# Mutating a minibinder against a Thermosynechococcus helix-turn-helix protein

The target was a helix-turn-helix domain-containing protein from an unclassified Thermosynechococcus, possibly a single domain of it. Its site was mostly helical, with leucines and aromatic side chains set among glutamines. All structures and outcomes here were computed, and no binding was measured.

Target sequence: MARPLVLTITESSEELQRRLQHETNARQQERLQMLYWLKQGLVHSCPQIAQLLHCNESSITRWLNAYRQGGLQQLLAVKTPPEPHPPNSDGTVAGTPTRPQRV

Starting binder, 70 residues: SSYREVLRFLMYLQFYAVPEVKEDDTEEEIRALVREKARLRGVDMSRRQFETVLSLFIKHVRIERAKAAQ

Structure prediction before any mutation:
Amino acid sequence: MARPLVLTITESSEELQRRLQHETNARQQERLQMLYWLKQGLVHSCPQIAQLLHCNESSITRWLNAYRQGGLQQLLAVKTPPEPHPPNSDGTVAGTPTRPQRV
Amino acid sequence: SSYREVLRFLMYLQFYAVPEVKEDDTEEEIRALVREKARLRGVDMSRRQFETVLSLFIKHVRIERAKAAQ
Repeated sequence: MARPLVLTITESSEELQRRLQHETNARQQERLQMLYWLKQGLVHSCPQIAQLLHCNESSITRWLNAYRQGGLQQLLAVKTPPEPHPPNSDGTVAGTPTRPQRV
Repeated sequence: SSYREVLRFLMYLQFYAVPEVKEDDTEEEIRALVREKARLRGVDMSRRQFETVLSLFIKHVRIERAKAAQ
């Protein structure tokens, strides 16, 4: 039985739209898109979001927990497993995630 | 089309295509609009992907119109 998704999103839909329009990192766009759909009432469950974003439901749960704990800043800081990126073929300068480092 | 192309198409509809929907457009007319936009942008979707995109866009149009009527 799917539990109802309970989330309070403090950003307005207009702020989320603005952030989406300026975000160049595809993974960050997915997280912002999730919030926008939830804010607008377009989606209502983790399975639905996972299907739309073509990712595991556990990733959605992890993202929502990060947002509940530390808002948008913490949501956008969630690490993605390493994967090959295509070369910068379209000239887009993505906001490449900066690894937190201890040198 | 890849999943990322489908998601970017949905973002385009969300942010830029709402004004192209006329107030008295039926769901079939909105479907035709979305299909034509996908064709023009080279976005190839499965039937299931298309129905999901269309459903989200129709709900989004309804929400945006309700906000504008405030």

The binder's first helix initially lay against target Leu20, Tyr36, Trp37 and Leu53, while its third helix covered target Gln40, Leu42 and Leu52. A script chose the mutations, and each mutant was compared with the running best.

## 1. Y3F+R8N+K59R

Y3F+R8N+K59R probably impaired binding, according to the prediction. Binder Tyr3 had rested on target His54, and Phe3 also reached Leu52 and Leu53. Binder Asn8 grazed target Gln29, while Arg59 leaned on target Leu42 and hydrogen-bonded to His44. These added contacts did not explain the decline. The starting design remained the running best.

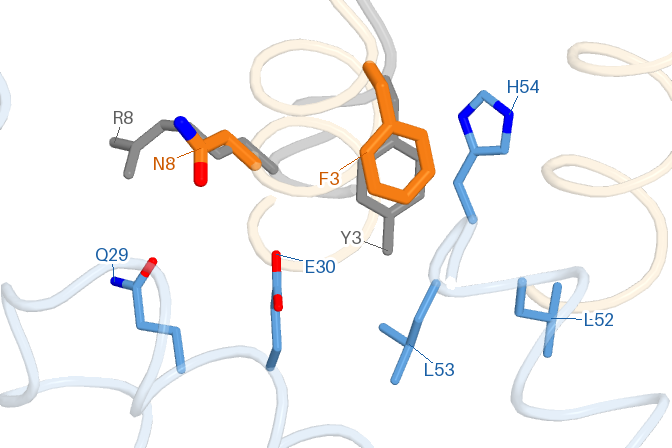
Y3F and R8N near target Gln29, Leu52, Leu53 and His54, with old side chains gray, new ones orange and target residues blue. Here and below, any dashes link polar atoms that lie close in one sampled model; the discussion ignores those that don't recur across predictions.

## 2. Y3M+H60M+I63S

The Y3M+H60M+I63S mutant showed far poorer predicted binding. Binder Met3 left target His54, Met60 kept target Leu42 but lost Tyr36, and Ser63 only brushed the target Gln40 and Leu42 that isoleucine had covered. Thinner packing along both helices may have been responsible.

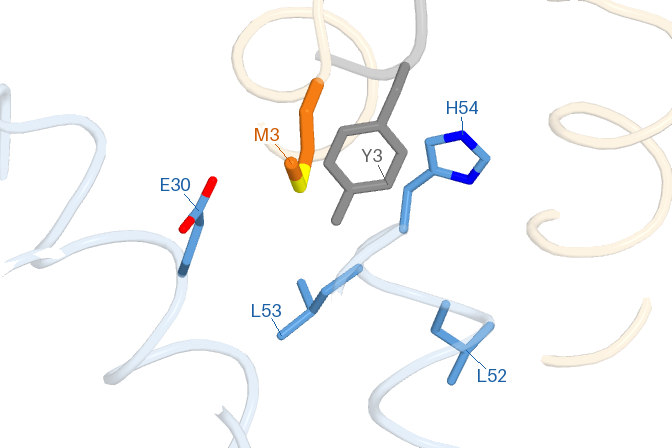
Y3M beside target Leu52, Leu53 and His54.

## 3. M11R+F15L

Once M11R+F15L was introduced, the design became a much weaker binder in the model. Binder Arg11 kept methionine's contact with target Leu20 and added a hydrogen bond to its backbone. Binder Leu15 retained target Gln17 and Gln21 but lost the phenyl ring's reach to Leu20 and Tyr36, a possible cost in this setting.

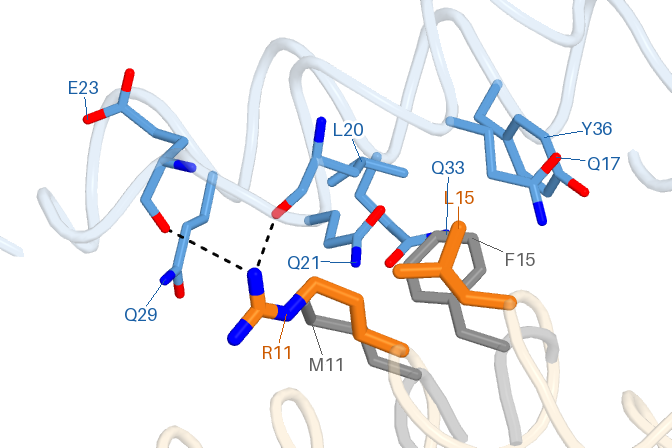
M11R and F15L among target Gln17, Leu20, Gln21 and Tyr36.

## 4. M11R+Q14I+K37E

The M11R+Q14I+K37E mutant's predicted grip on the target was tighter than before. Binder Arg11 lay against target Leu20 and Gln33, hydrogen-bonding to the latter. Binder Ile14 gave up glutamine's hydrogen bonds to target Gln33 and Trp37 but stayed against Tyr36, an aromatic surface that plausibly suited a nonpolar neighbor. Binder position 37 made no lasting contact either way. This mutant became the running best.

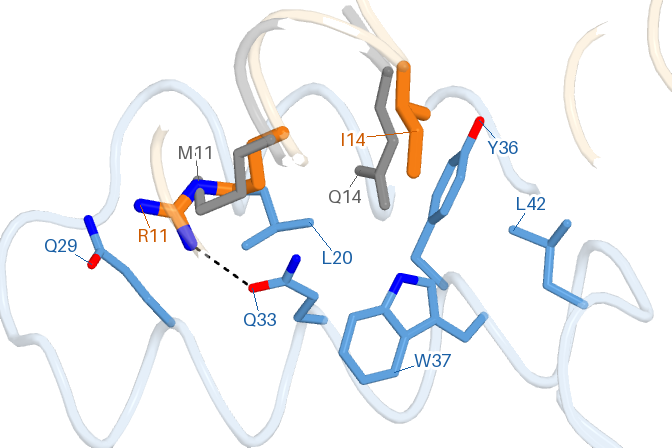
M11R and Q14I near target Leu20, Gln33, Tyr36 and Trp37.

## 5. L10N+K59A

Should L10N+K59A be adopted, the model suggested, the target would be held far more weakly. The mutant could not be placed reliably. Binder Leu10 had contacted target Trp37, while Lys59 had hydrogen-bonded to target His44 and the backbone of Gly41 and Leu42. Asparagine may have been too short for the tryptophan, and alanine's side chain cannot form such bonds.

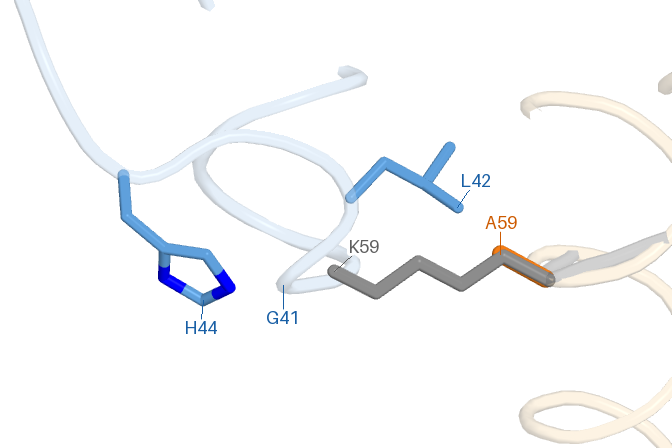
K59A near target Gly41, Leu42 and His44, with the mutant overlaid on the earlier pose.

## 6. L7S+R48S+E64Y

L7S+R48S+E64Y probably caused a severe loss of predicted binding, leaving the binding mode uncertain. Binder Leu7 had sat against target Trp37 and Leu53, nonpolar groups that a small serine would cover poorly. Binder Glu64 had hydrogen-bonded to target Gln40, whereas Arg48 had only skimmed target Gln51.

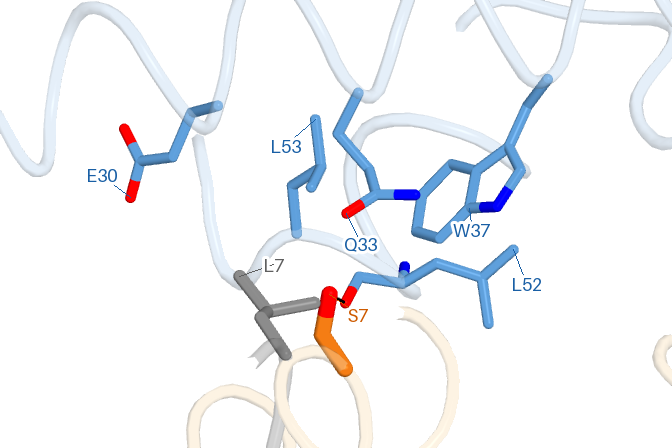
L7S beside target Gln33, Trp37 and Leu53.

## 7. F15L+E29D

The F15L+E29D mutant showed better predicted binding and became the running best. Binder Leu15 lost target Tyr36 but kept Gln17, Leu20 and Gln21. Binder Arg11 moved from target Gln33 to the backbone of Leu20 and Gln21, and Leu7 gained a backbone hydrogen bond with target Gln33. Binder position 29 stayed clear of the target.

The Arg11 and Leu15 pair had fared badly in mutant 3. Perhaps binder Ile14, now resting on target Tyr36, made the phenyl ring dispensable, although K37E and E29D also separated the two designs.

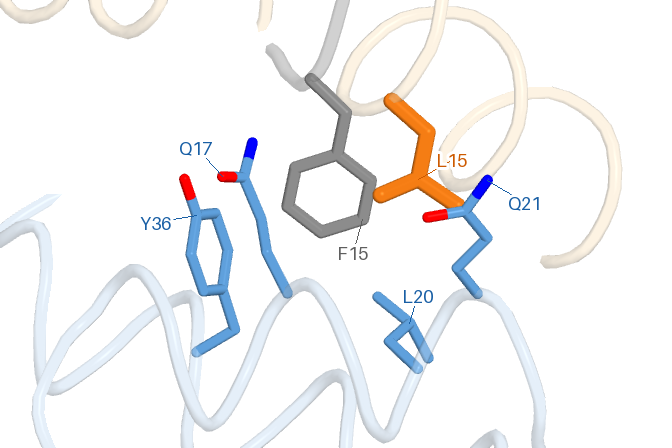
F15L among target Gln17, Leu20, Gln21 and Tyr36.

## 8. R11E+Y16W+K67M

With R11E+Y16W+K67M introduced, the design was expected to be a far weaker binder, and no dependable pose emerged. Unlike binder Arg11, glutamate could not donate hydrogen bonds to the target's backbone carbonyls. Methionine likewise could not replace binder Lys67's bonds to target Ser13 and Gln40. Binder Trp16 also removed the tyrosine that had bonded to target Gln21.

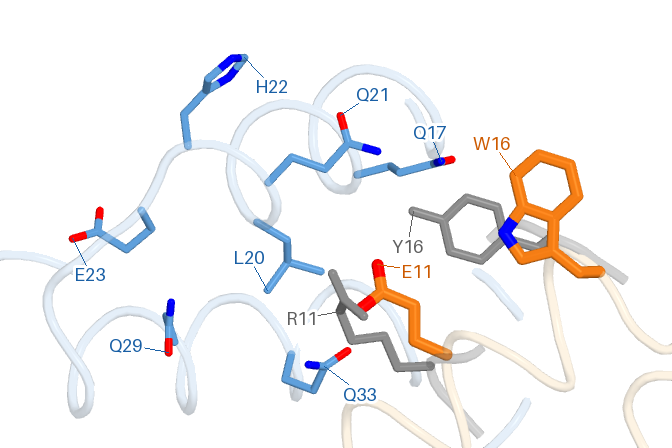
R11E and Y16W near target Leu20, Gln21, Glu23 and Gln33.

## 9. L15I+R48M

The L15I+R48M mutant's modelled grip was much looser than before, with no trustworthy placement. Binder Leu15 had fitted against target Gln17, Leu20 and Gln21, and isoleucine, which branches closer to the backbone, may have fitted less well. Binder Arg48 had made only glancing contact with target Gln51, but its replacement could not be ruled out as a cause.

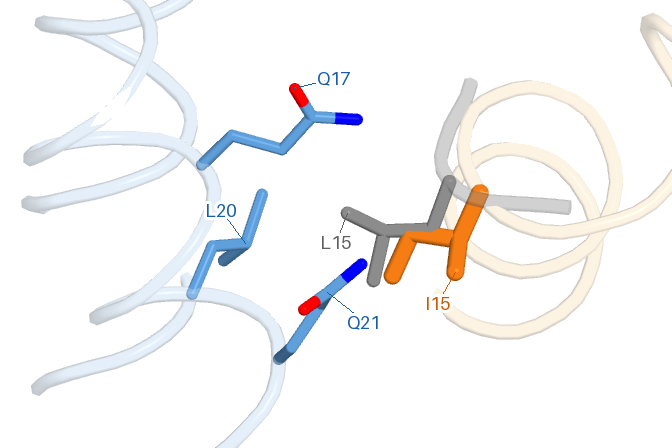
L15I against target Gln17, Leu20 and Gln21.

## 10. R4A+R11Q+E64R

Were R4A+R11Q+E64R adopted, the target would be held far more weakly, by prediction. The pose was unresolved. Binder Ala4 removed a positive charge near target Arg27, which might have been expected to help. However, binder Gln11 lacked arginine's reach toward the target backbone at Leu20 and Gln21, and Arg64 replaced the glutamate bonded to target Gln40.

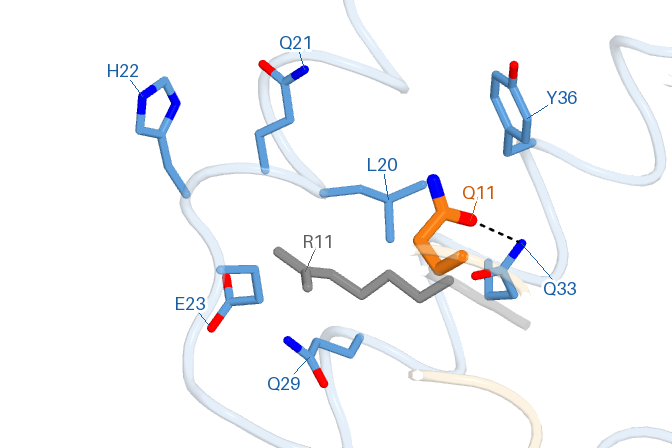
R11Q near target Leu20, Gln21, Gln29 and Gln33.

## 11. L10Q+I63V

L10Q+I63V probably improved binding, as modelled. Binder Gln10 stayed against target Trp37, as leucine had, while Val63 loosened its contact with target Gln40. Binder Ile14 gained target Leu20 and Trp37, plus a backbone hydrogen bond with Gln17. This fuller seating may have outweighed binder Leu7 losing target Trp37 and His60 losing a bond to target Gln40. The mutant became the running best.

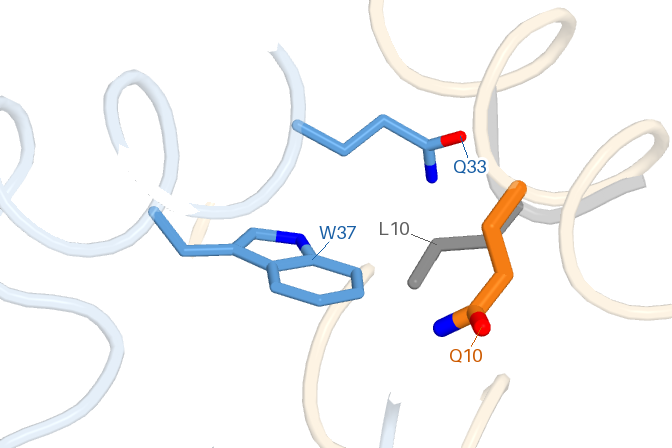
L10Q beside target Gln33 and Trp37.

## 12. Y3P+H60N

The Y3P+H60N mutant showed essentially unchanged predicted binding. Binder Pro3 still touched target His54. Binder Asn60 preserved histidine's hydrogen bond to target Tyr36 and its packing with Tyr36 and Leu42, and added a bond to Gln40. Binder Gln10 and Ile14 lost target Trp37, perhaps offsetting that gain. The running best was retained.

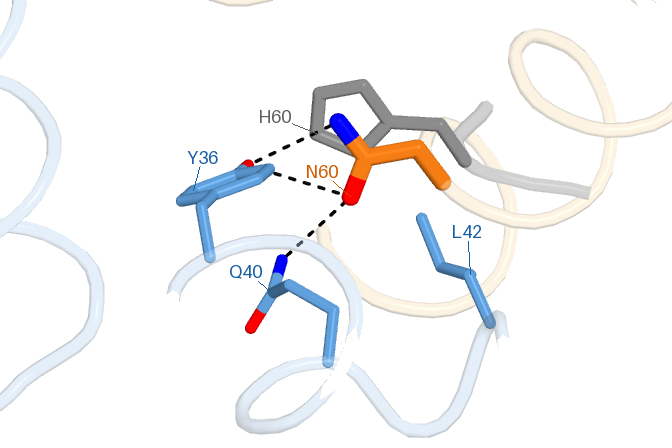
H60N among target Tyr36, Gln40 and Leu42.

## 13. R11T+T52L+V63H

Once R11T+T52L+V63H was introduced, the design became a much weaker predicted binder with no credible pose. Threonine was probably too short to replace binder Arg11's bonds to the target backbone at Leu20 and Gln21. Binder Thr52 had only grazed target Leu52, and Val63 target Gln40 and Leu42, so the effect of enlarging them was unclear.

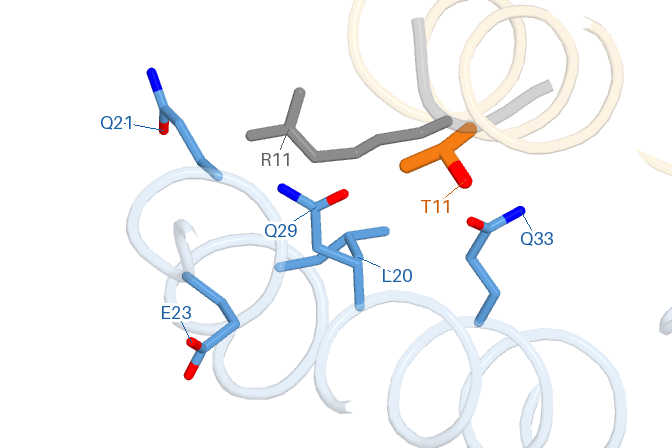
R11T near target Leu20, Gln21 and Gln29, with the mutant overlaid on the earlier pose.

## 14. R4Y+I14M+L56F

The R4Y+I14M+L56F mutant's computed grip was far looser than before, and its pose shifted. Binder Tyr4 lost arginine's salt bridge with target Glu30. Binder Met14 kept target Tyr36 and Trp37 but lost Leu20 and the Gln17 bond. Binder Phe56 added target Val43 to leucine's contacts with Trp37, Leu42 and Leu52. Its bulk may have helped displace the binder, whose Arg11 left the target backbone for Gln29 and Gln33.

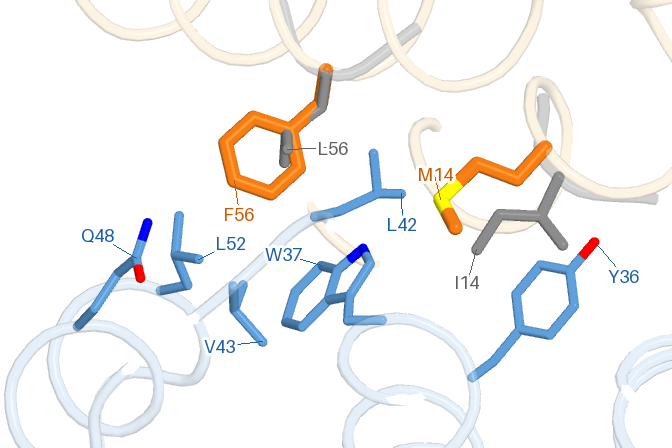
I14M and L56F near target Tyr36, Trp37, Leu42, Val43 and Leu52, with the old binder overlaid on the new pose.

## 15. L15V+K59H

Should L15V+K59H be adopted, the target was predicted to be held much more weakly. The model found no convincing arrangement. Binder Lys59 had by now only brushed target Leu42, so suspicion fell on Val15. Shorter than leucine and branched like the isoleucine of mutant 9, it may have fitted poorly against target Gln17, Leu20 and Gln21.

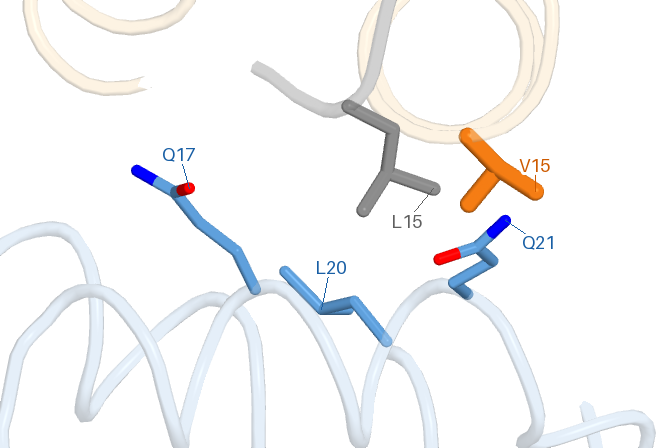
L15V against target Gln17, Leu20 and Gln21.

## 16. H60R+V63S

H60R+V63S probably impaired predicted binding severely. Binder Arg60 kept the hydrogen bond to target Tyr36 but lost the packing with Tyr36 and Leu42 that histidine and asparagine had both provided, suggesting that the bond alone was insufficient. Binder Ser63 lost valine's light touch on target Leu42. Binder Arg11 again left the target backbone, and Ile14 lost its bond with target Gln17.

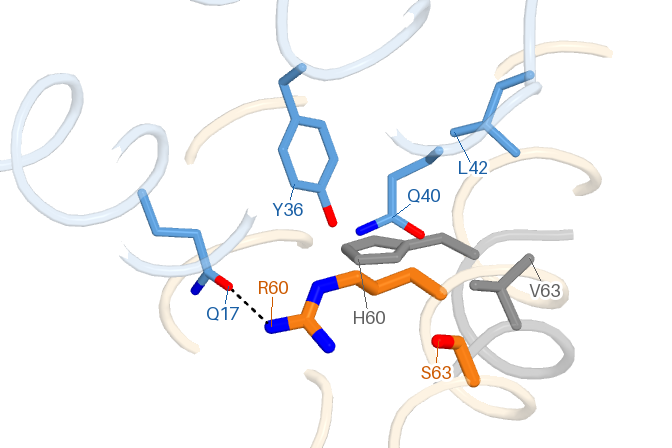
H60R and V63S near target Tyr36, Gln40 and Leu42.

## 17. R11T+K67P

The R11T+K67P mutant showed far poorer predicted binding and could not be positioned with confidence. Binder Thr11 again removed the long side chain that had reached target Leu20, Gln21 and Gln29. Binder Pro67 removed lysine's hydrogen bonds to target Ser13 and Gln40, and may also have disrupted the end of the third helix.

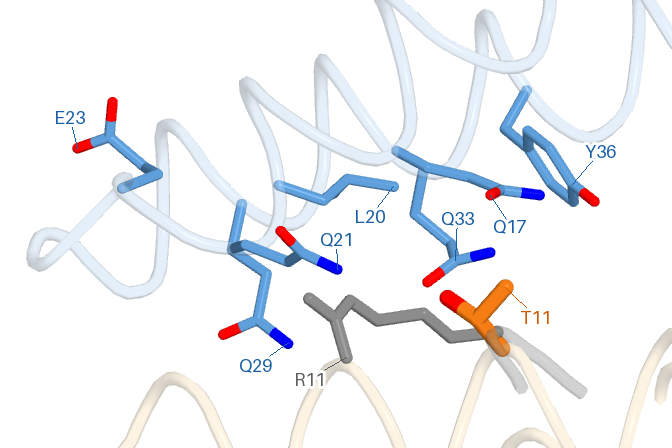
R11T near target Leu20, Gln21, Gln29 and Gln33.

## What the predictions favored

Mutant 11 was the best overall, with a confidently modelled interface and far better predicted binding than the start. It carried L10Q+M11R+Q14I+F15L+E29D+K37E+I63V.

Final binder: SSYREVLRFQRYLILYAVPEVKEDDTEEDIRALVREEARLRGVDMSRRQFETVLSLFIKHVRVERAKAAQ

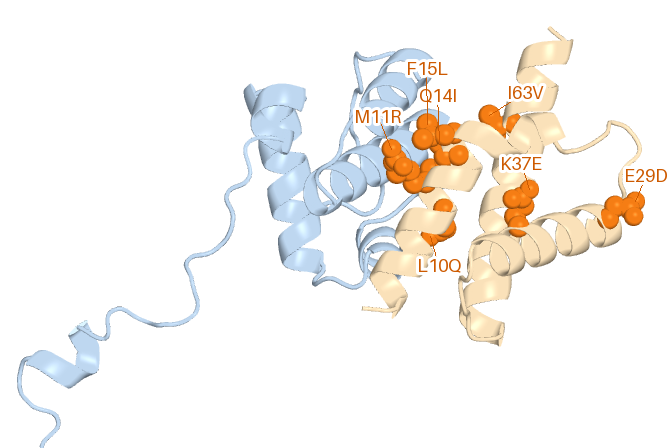
The final complex, with the target pale blue, the binder pale orange and side chains that differ from the start as orange spheres.

No mutation was tested alone, so these preferences remained inferences. On the binder's first helix, the predictions favored a long hydrogen-bond donor, Arg11, reaching the target backbone at Leu20 and Gln21. Beside it they favored nonpolar Ile14 against target Leu20, Tyr36 and Trp37, with Leu15 next to it. Binder Leu7 covered target Leu53, Gln10 lay against target Trp37, and Arg4 paired with target Glu30.

On the binder's third helix, they favored Leu56 against target Trp37, Leu42 and Leu52, and a compact polar residue at 60, histidine or asparagine, that both bonded to target Tyr36 and packed closely. Binder Glu64 and Lys67 supplied polar partners for target Gln40 and Ser13.

The binder changes to avoid, judging by the mutants predicted to do worst, were shorter or acidic replacements for Arg11, isoleucine or valine at 15, serine at 7 or 63, a bulky ring at 56, methionine or arginine at 60, and loss of Glu64 or Lys67.